User: The target is an exo-alpha-sialidase from Hyphomicrobiales, possibly a single domain of it.

Target sequence: MGEAGNTCPESDKTGSVSRDAGETWSVVGPLPEKLIDLAASAKDTDTIYAATEGGLSVSRDGGQTWETIVDGAPVSLVEVTADGSVYAFVVGRGLVRSAEAALNFAPLSSGLSDRILLHLAVDPTDKDRIFVASHQSDILASTDGGANWTELGR

Starting nanobody, numbered sequentially along the chain: QVQLQESGGGLVQAGGSLRLSCAASGRTSSISQMGWFRQAPGKEREFVAAVILVLGITYNADSVKGRFTISRDNAKNTVSLQMNSLKPEDTAVYYCAADTGFTLDFEKFKYWGQGTQVTVSS

Co-folded model of the target and the binder:
Amino acid sequence: MGEAGNTCPESDKTGSVSRDAGETWSVVGPLPEKLIDLAASAKDTDTIYAATEGGLSVSRDGGQTWETIVDGAPVSLVEVTADGSVYAFVVGRGLVRSAEAALNFAPLSSGLSDRILLHLAVDPTDKDRIFVASHQSDILASTDGGANWTELGR
Amino acid sequence: QVQLQESGGGLVQAGGSLRLSCAASGRTSSISQMGWFRQAPGKEREFVAAVILVLGITYNADSVKGRFTISRDNAKNTVSLQMNSLKPEDTAVYYCAADTGFTLDFEKFKYWGQGTQVTVSS
């Protein structure tokens, strides 16, 4: 028994349903390392990304099996945008991005590797406007797709 | 400037346990990682364990995996090393180390303590 991954309400179930409480239960396969953050694809309900202490992994079967797509360092956040971009913060390497179709991560900037990012948001109307928050609650913004960052409020 | 002070070293029988502590002082708010290294006479200093403080993620050298545990004490910027099932090969001077960046090359930590002797008798 794994855990809490079951989110589809209907025909996507593969053989078991919740009884009682109505709370679905879903066995997810073991991640290779301890989980830090999760994000679901907006484009494919079976695709889930897991940021872990050892890297970033993806499942394409609703959490049953996992493939490591970034390794060698903890990943402190993962975020997936509606247009199919995946963002991750790799400790010691910085913020990286890939399209979901390719899963080939490239750095956005080296300027944030001196910290750990815990949150990221992309302006849904302007993909170049990105906001991040660090482990010390610093908030930084970019207006050029993550190439340059300005600290807000300080 | 960060200063590190180890404590808890001493003489212990093989199979026994010992707990080291490291207290940081000075500009401690910038410390992001802490760890332990050891150096036996005539040998190079070797990595033992490290922790990324904000995330609580720990690393152990293979030679001590399952026997040593690094942990963060409730007081910030203080770490401990619990050493169980000690062997004569664990005899060394143990050094606390710390860094203000985020590196997985732990040998490059910027700040180092003076060391505390651990001796494991057979």
């Amino acid at each position: 028994m794994g855990e809490a991954g079951n989110t589809c309400p209907e025909s996507d179930k593969t053989g078991s349903v919740s009884r009682d409480a109505g709370e679905t239960w879903s066995v997810v396969g073991p991640l290779p390392e301890k989980l830090i953050d999760l994000a679901a694809s907006a484009k494919d309900t079976d695709t889930i990304y897991a940021a872990t202490e050892g890297g970033l992994s993806v499942s394409r079967d609703g959490g049953q099996t996992w493939e490591t797509i970034v390794d060698g360092a903890p990943v402190s956040l993962v975020e997936v945008t509606a247009d199919g971009s995946v963002y991750a913060f790799v400790v010691g390497r910085g913020l990286v991005r890939s399209a979901e179709a390719a899963l080939n991560f490239a750095p956005l900037s080296s300027g944030l590797s001196d910290r750990i990012l815990l949150h990221l948001a992309v302006d849904p109307t302007d993909k170049d406007r990105i906001f991040v928050a660090s482990h010390q609650s610093d908030i930084l913004a970019s207006t050029d797709g993550g190439a340059n960052w300005t600290e807000l409020g300080r | 400037q960060v200063q590190l002070q180890e404590s808890g070293g001493g003489l212990v029988q093989a199979g026994g346990s010992l707990r080291l502590s490291c207290a940081a002082s000075g500009r401690t708010s910038s410390i992001s990682q802490m760890g332990w290294f050891r150096q036996a006479p005539g040998k190079e200093r070797e990595f033992v364990a490290a922790v990324i403080l904000v995330l609580g993620i720990t690393y152990n050298a293979d030679s001590v995996k399952g026997r040593f545990t690094i942990s963060r004490d409730n007081a910030k910027n203080t770490v401990s090393l619990q050493m169980n099932s000690l062997k004569p090969e664990d005899t060394a001077v143990y050094y606390c180390a710390a860094d203000t960046g985020f590196t997985l090359d732990f040998e490059k930590f910027k700040y180092w303590g003076q060391g505390t002797q651990v001796t494991v008798s057979s």

Expert: All structures and effects on binding described here come from a prediction model, not from laboratory measurement.

User: What do I57R and L104R do together in the nanobody?

Expert: They are predicted to impair binding severely. Ile57 in CDR2 rests against the target's Glu53 and Pro74, and Leu104 in CDR3 against its Ala73. With two long, charged arginines in their place, the model finds no reliable complex, and either could be responsible.

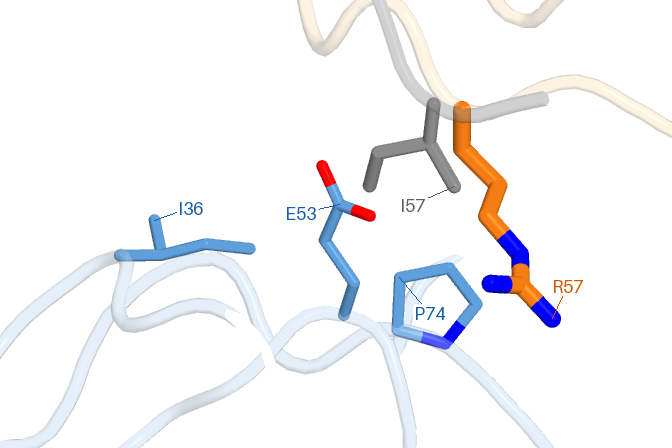
I57R near the target's Ile36, Glu53 and Pro74, with the old side chain gray, the new one orange and target residues blue. Here and below, any dashes link polar atoms that lie close in one sampled model; the discussion ignores those that don't recur across predictions.

User: And I57R alone?

Expert: This too is computed to be strongly unfavorable, with no dependable pose. Arginine could in principle pair with the target's Glu53, but the site seems to prefer isoleucine's compact hydrocarbon against Pro74.

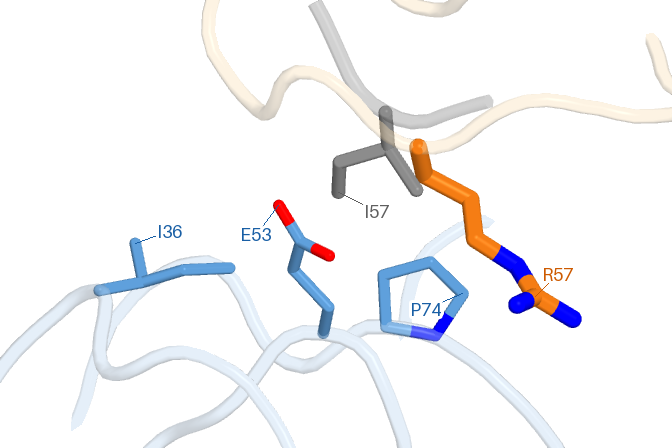
I57R beside the target's Ile36, Glu53 and Pro74.

User: What about I52N with F102Y?

Expert: The pair is predicted to improve binding and becomes the template for further edits. In CDR2, Ile52 only grazes the target's Pro74, Val91 and Ile116, and Asn52 grazes the last two. In CDR3, Tyr102 keeps phenylalanine's contacts with the target's Asp114, Arg115 and Ile116 but gives up Val91 and His135. These contacts don't explain the gain.

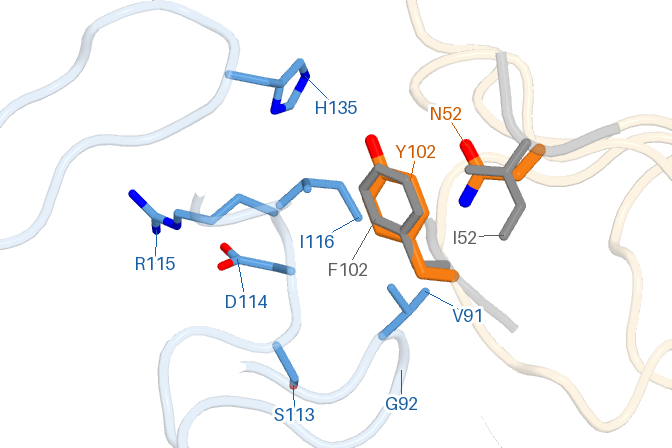
F102Y and I52N with the target's Val91, Gly92, Ser113 to Ile116, and His135.

User: How do V54I and Y102S fare?

Expert: This variant is expected to be a stronger binder, so both edits carry forward. The pose shifts. Ser102 trades tyrosine's contacts for the target's Phe89 and Val91, forms main-chain hydrogen bonds with Gly92 and Ser113, and bonds its hydroxyl to the Ser113 backbone. A small side chain probably lets the two backbones meet.

In CDR2, the longer Ile54 adds the target's Leu118 to valine's contacts with Ile116 and His135, while neighboring Leu55 leaves Ile116. In CDR1, Ser32 settles against the target's Ile116 and His135, and Ser30 gains a backbone hydrogen bond to His135. Neither edit can take sole credit.

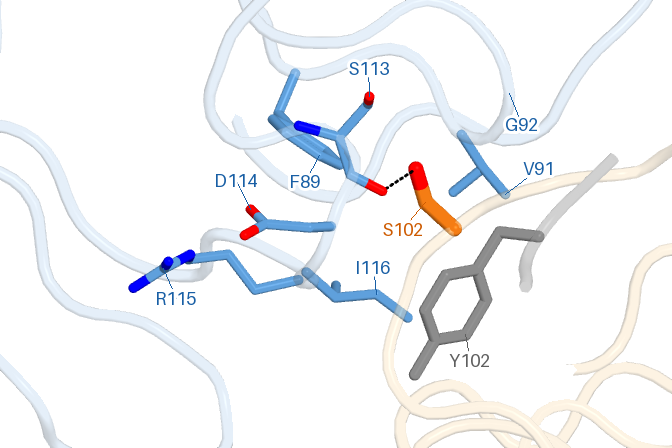
Y102S among the target's Phe89, Val91, Gly92 and Ser113 to Ile116.

User: Suppose that serine changes again, with S102Q?

Expert: The edit is predicted to be deleterious, and serine stays. Gln102 lies against the target's Asp114 and Ile116, without serine's hydrogen bonds or its contacts with Phe89 and Val91. The binder's Leu55 returns to Ile116, but Ser30 and Ser32 lose their hold. Glutamine is polar too, but seems too long for the close backbone pairing.

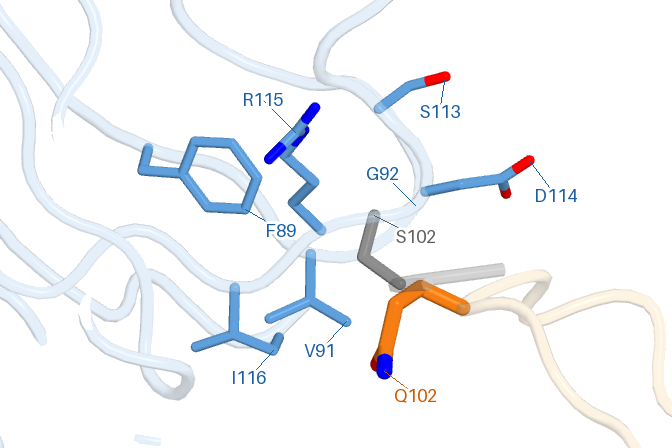
S102Q with the target's Phe89, Val91, Gly92 and Ser113 to Ile116.

User: What happens next door with G101Y?

Expert: A much weaker binder is expected. Gly101 skims the target loop from Ser113 to Ile116, and with tyrosine no convincing complex emerges. The ring may lack room, or CDR3 may need glycine's flexibility.

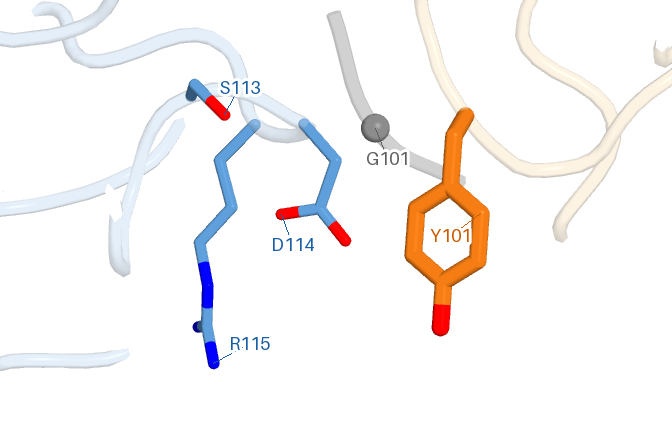
G101Y next to the target's Ser113, Asp114 and Arg115.

User: And Y59S, in CDR2?

Expert: It is computed to be highly unfavorable. Tyr59 only brushes the target's Pro74, yet serine leaves the pose uncertain. So light a contact hardly explains this; perhaps the ring supports the nanobody's own structure.

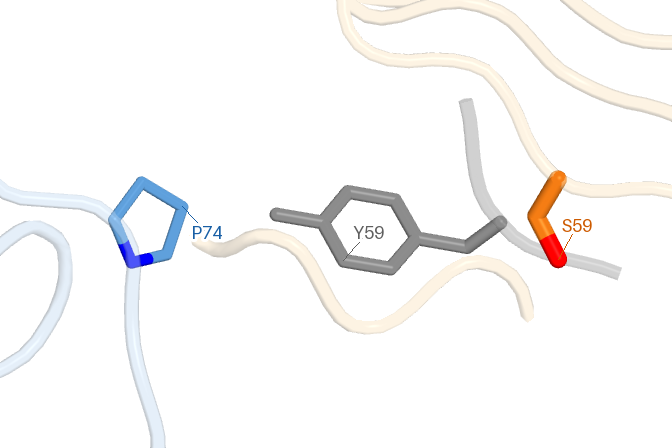
Y59S near the target's Pro74.

User: What does S32N do?

Expert: It is predicted to impair binding sharply. Asn32 keeps serine's contact with the target's Ile116 but loses His135. The binder's Ser30 also loses its hydrogen bond, Ile54 leaves the target's Leu118, and Leu55 swaps Ile36 for Ile116. The larger amide appears to unsettle both CDR1 and CDR2.

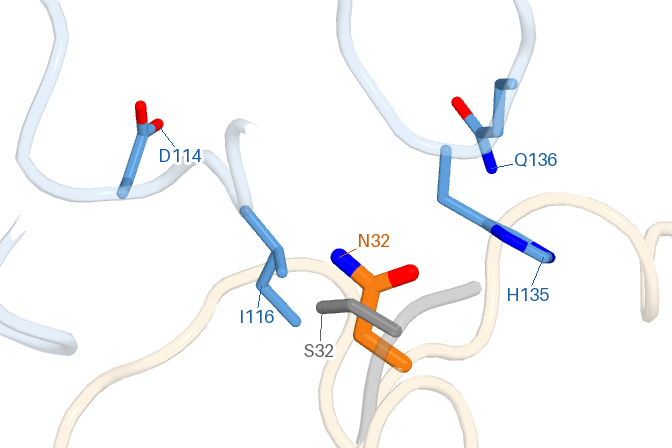
S32N with the target's Asp114, Ile116, His135 and Gln136.

User: How about N52Y together with S102Y?

Expert: The combination is predicted to be strongly deleterious, and the model cannot place the nanobody reliably. Asn52's faint contacts with the target's Val91 and Ile116 and Ser102's hydrogen bonds both give way to bulky rings. Crowding is plausible, but an earlier template accommodates Tyr102, and the two effects can't be separated.

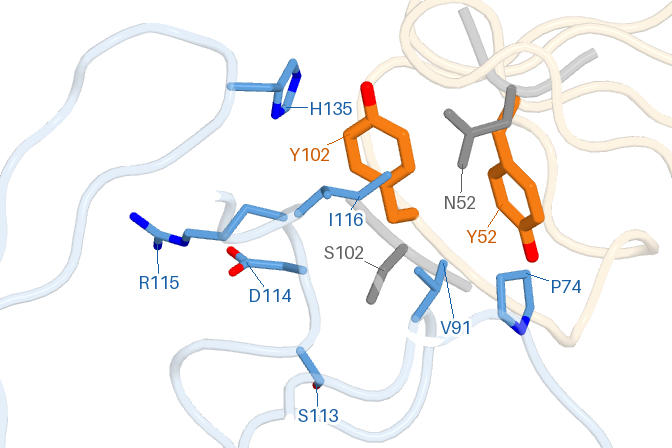
S102Y and N52Y with the target's Pro74, Val91, Ser113 to Ile116, and His135.

User: What is the outcome of G101W?

Expert: Tryptophan is computed to be very unfavorable and yields no trustworthy pose. As with tyrosine, a large ring probably cannot fit where glycine passes the target's Ser113 to Ile116.

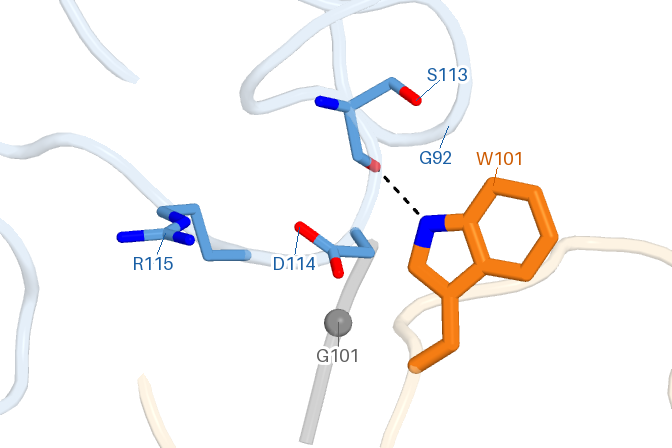
G101W beside the target's Gly92, Ser113, Asp114 and Arg115.

User: And S32Y with N52V?

Expert: This variant is expected to be a far weaker binder, with no well-defined complex. Tyrosine may be too large for Ser32's place against the target's Ile116 and His135, which would fit the asparagine result. Valine's own effect, where Asn52 grazes the target's Val91 and Ile116, remains unknown.

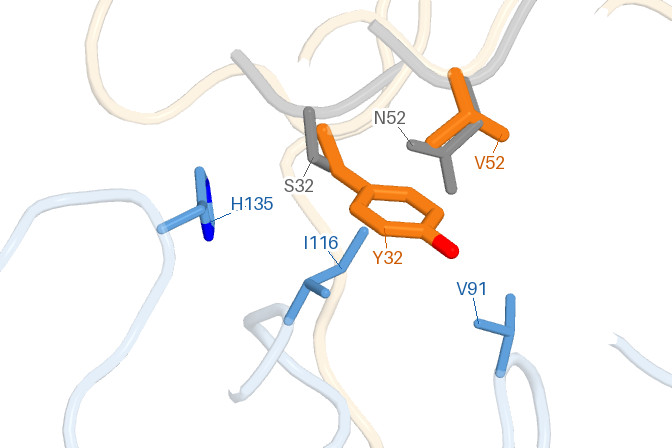
S32Y and N52V, laid onto the template's pose, with the target's Val91, Ile116 and His135.

User: What does the model make of I57T?

Expert: Binding is predicted to be badly impaired, and the placement becomes unreliable. Threonine is branched like isoleucine but shorter and polar. Taken with arginine, this suggests that the contact with the target's Glu53 and Pro74 depends on a nonpolar side chain of the right size.

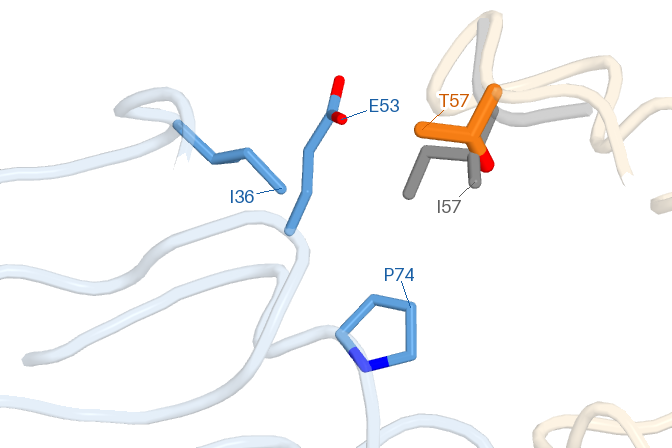
I57T, laid onto the template's pose, near the target's Ile36, Glu53 and Pro74.

User: What if N52I restores the starting residue?

Expert: That is predicted to be highly beneficial, and the variant becomes the template. Ile52 lightly touches the target's Pro74 as well as the Val91 and Ile116 that asparagine grazes, while the binder's Ile54 slips off Ile116. Such small shifts don't account for the size of the gain, though isoleucine plausibly suits these nonpolar neighbors better than an amide. The earlier paired gain may therefore owe more to F102Y, although the background differs.

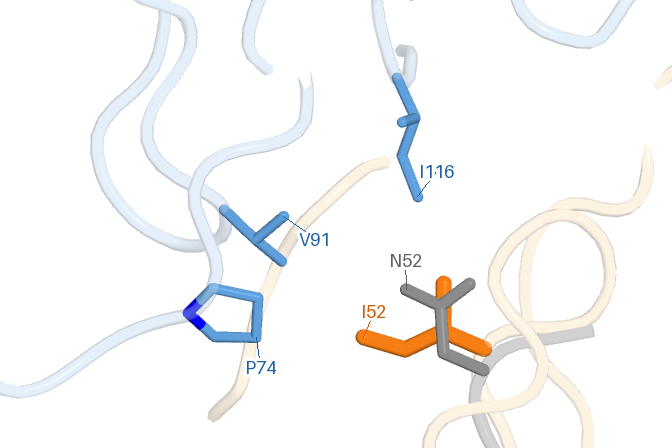
N52I with the target's Pro74, Val91 and Ile116.

User: How does S102D fare?

Expert: It is computed to be markedly unfavorable, leaving no credible pose. Aspartate is short, but it cannot ordinarily donate a hydrogen bond to the target's Ser113 backbone as serine can. Its charge may also sit poorly near Phe89, Val91 and Asp114.

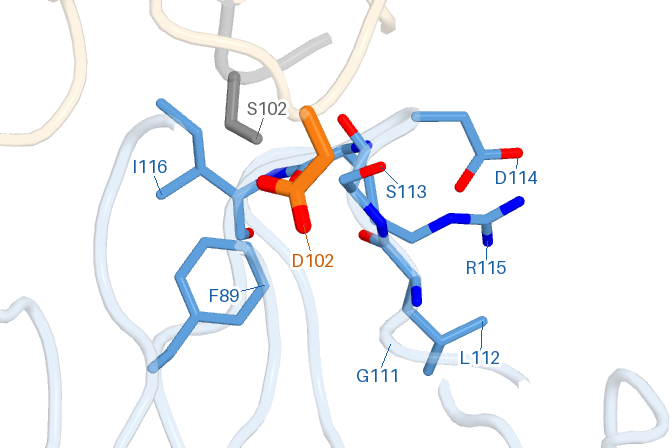
S102D, laid onto the template's pose, with the target's Phe89 and Gly111 to Ile116.

User: And G101F?

Expert: Phenylalanine is predicted to be strongly deleterious. Where glycine skims the target loop, Phe101 presses on Asp114, and the binder's Ser102 picks up Ile116. Meanwhile the binder's Ser30 moves its hydrogen bond from His135 to Gln136, Ser32 leaves Ile116, and Ile54 leaves Leu118. The ring seems to win its contact by displacing others.

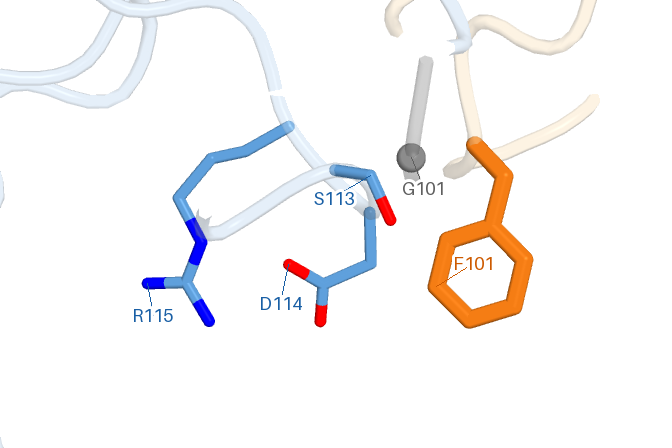
G101F beside the target's Ser113, Asp114 and Arg115.

User: Which design is best overall?

Expert: It is the template obtained with N52I, which differs from the start only by V54I and F102S. It has a confidently modelled interface and is expected to be a much stronger binder than the starting nanobody.

Final sequence: QVQLQESGGGLVQAGGSLRLSCAASGRTSSISQMGWFRQAPGKEREFVAAVILILGITYNADSVKGRFTISRDNAKNTVSLQMNSLKPEDTAVYYCAADTGSTLDFEKFKYWGQGTQVTVSS

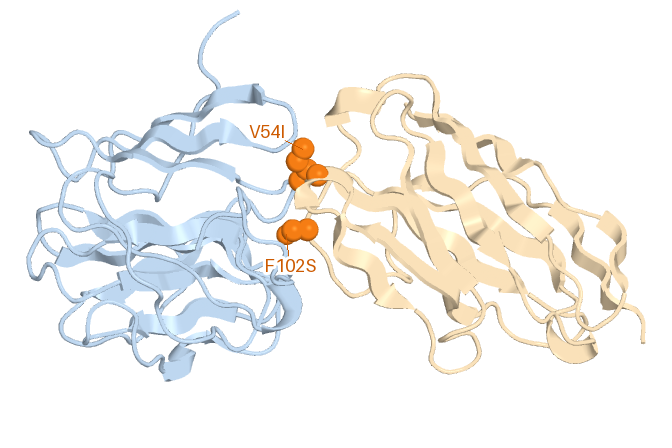
The final complex, with the target pale blue, the binder pale orange and side chains that differ from the start as orange spheres.

User: What does this target want from a binder?

Expert: The predictions favor a close fit built from small residues and aliphatic side chains. In CDR3, they favor serine at 102, lying against the target's Phe89 and Val91 and hydrogen bonding to the backbone of Gly92 and Ser113, with glycine at 101. In CDR1, they favor a small Ser32 against the target's Ile116 and His135, with Ser30 bonding to His135.

In CDR2, they favor isoleucine at 57 against the target's Glu53 and Pro74, and isoleucine at 52 and tyrosine at 59 despite their faint contacts. The binder's Ile54, Leu55 and Leu104 complete the interface on the target's Leu118, Ser76 and Val91 respectively, though none is varied alone.

They disfavor aromatic rings at 101, glutamine or aspartate at 102, larger side chains at 32, charged or polar ones at 57, asparagine at 52 and serine at 59.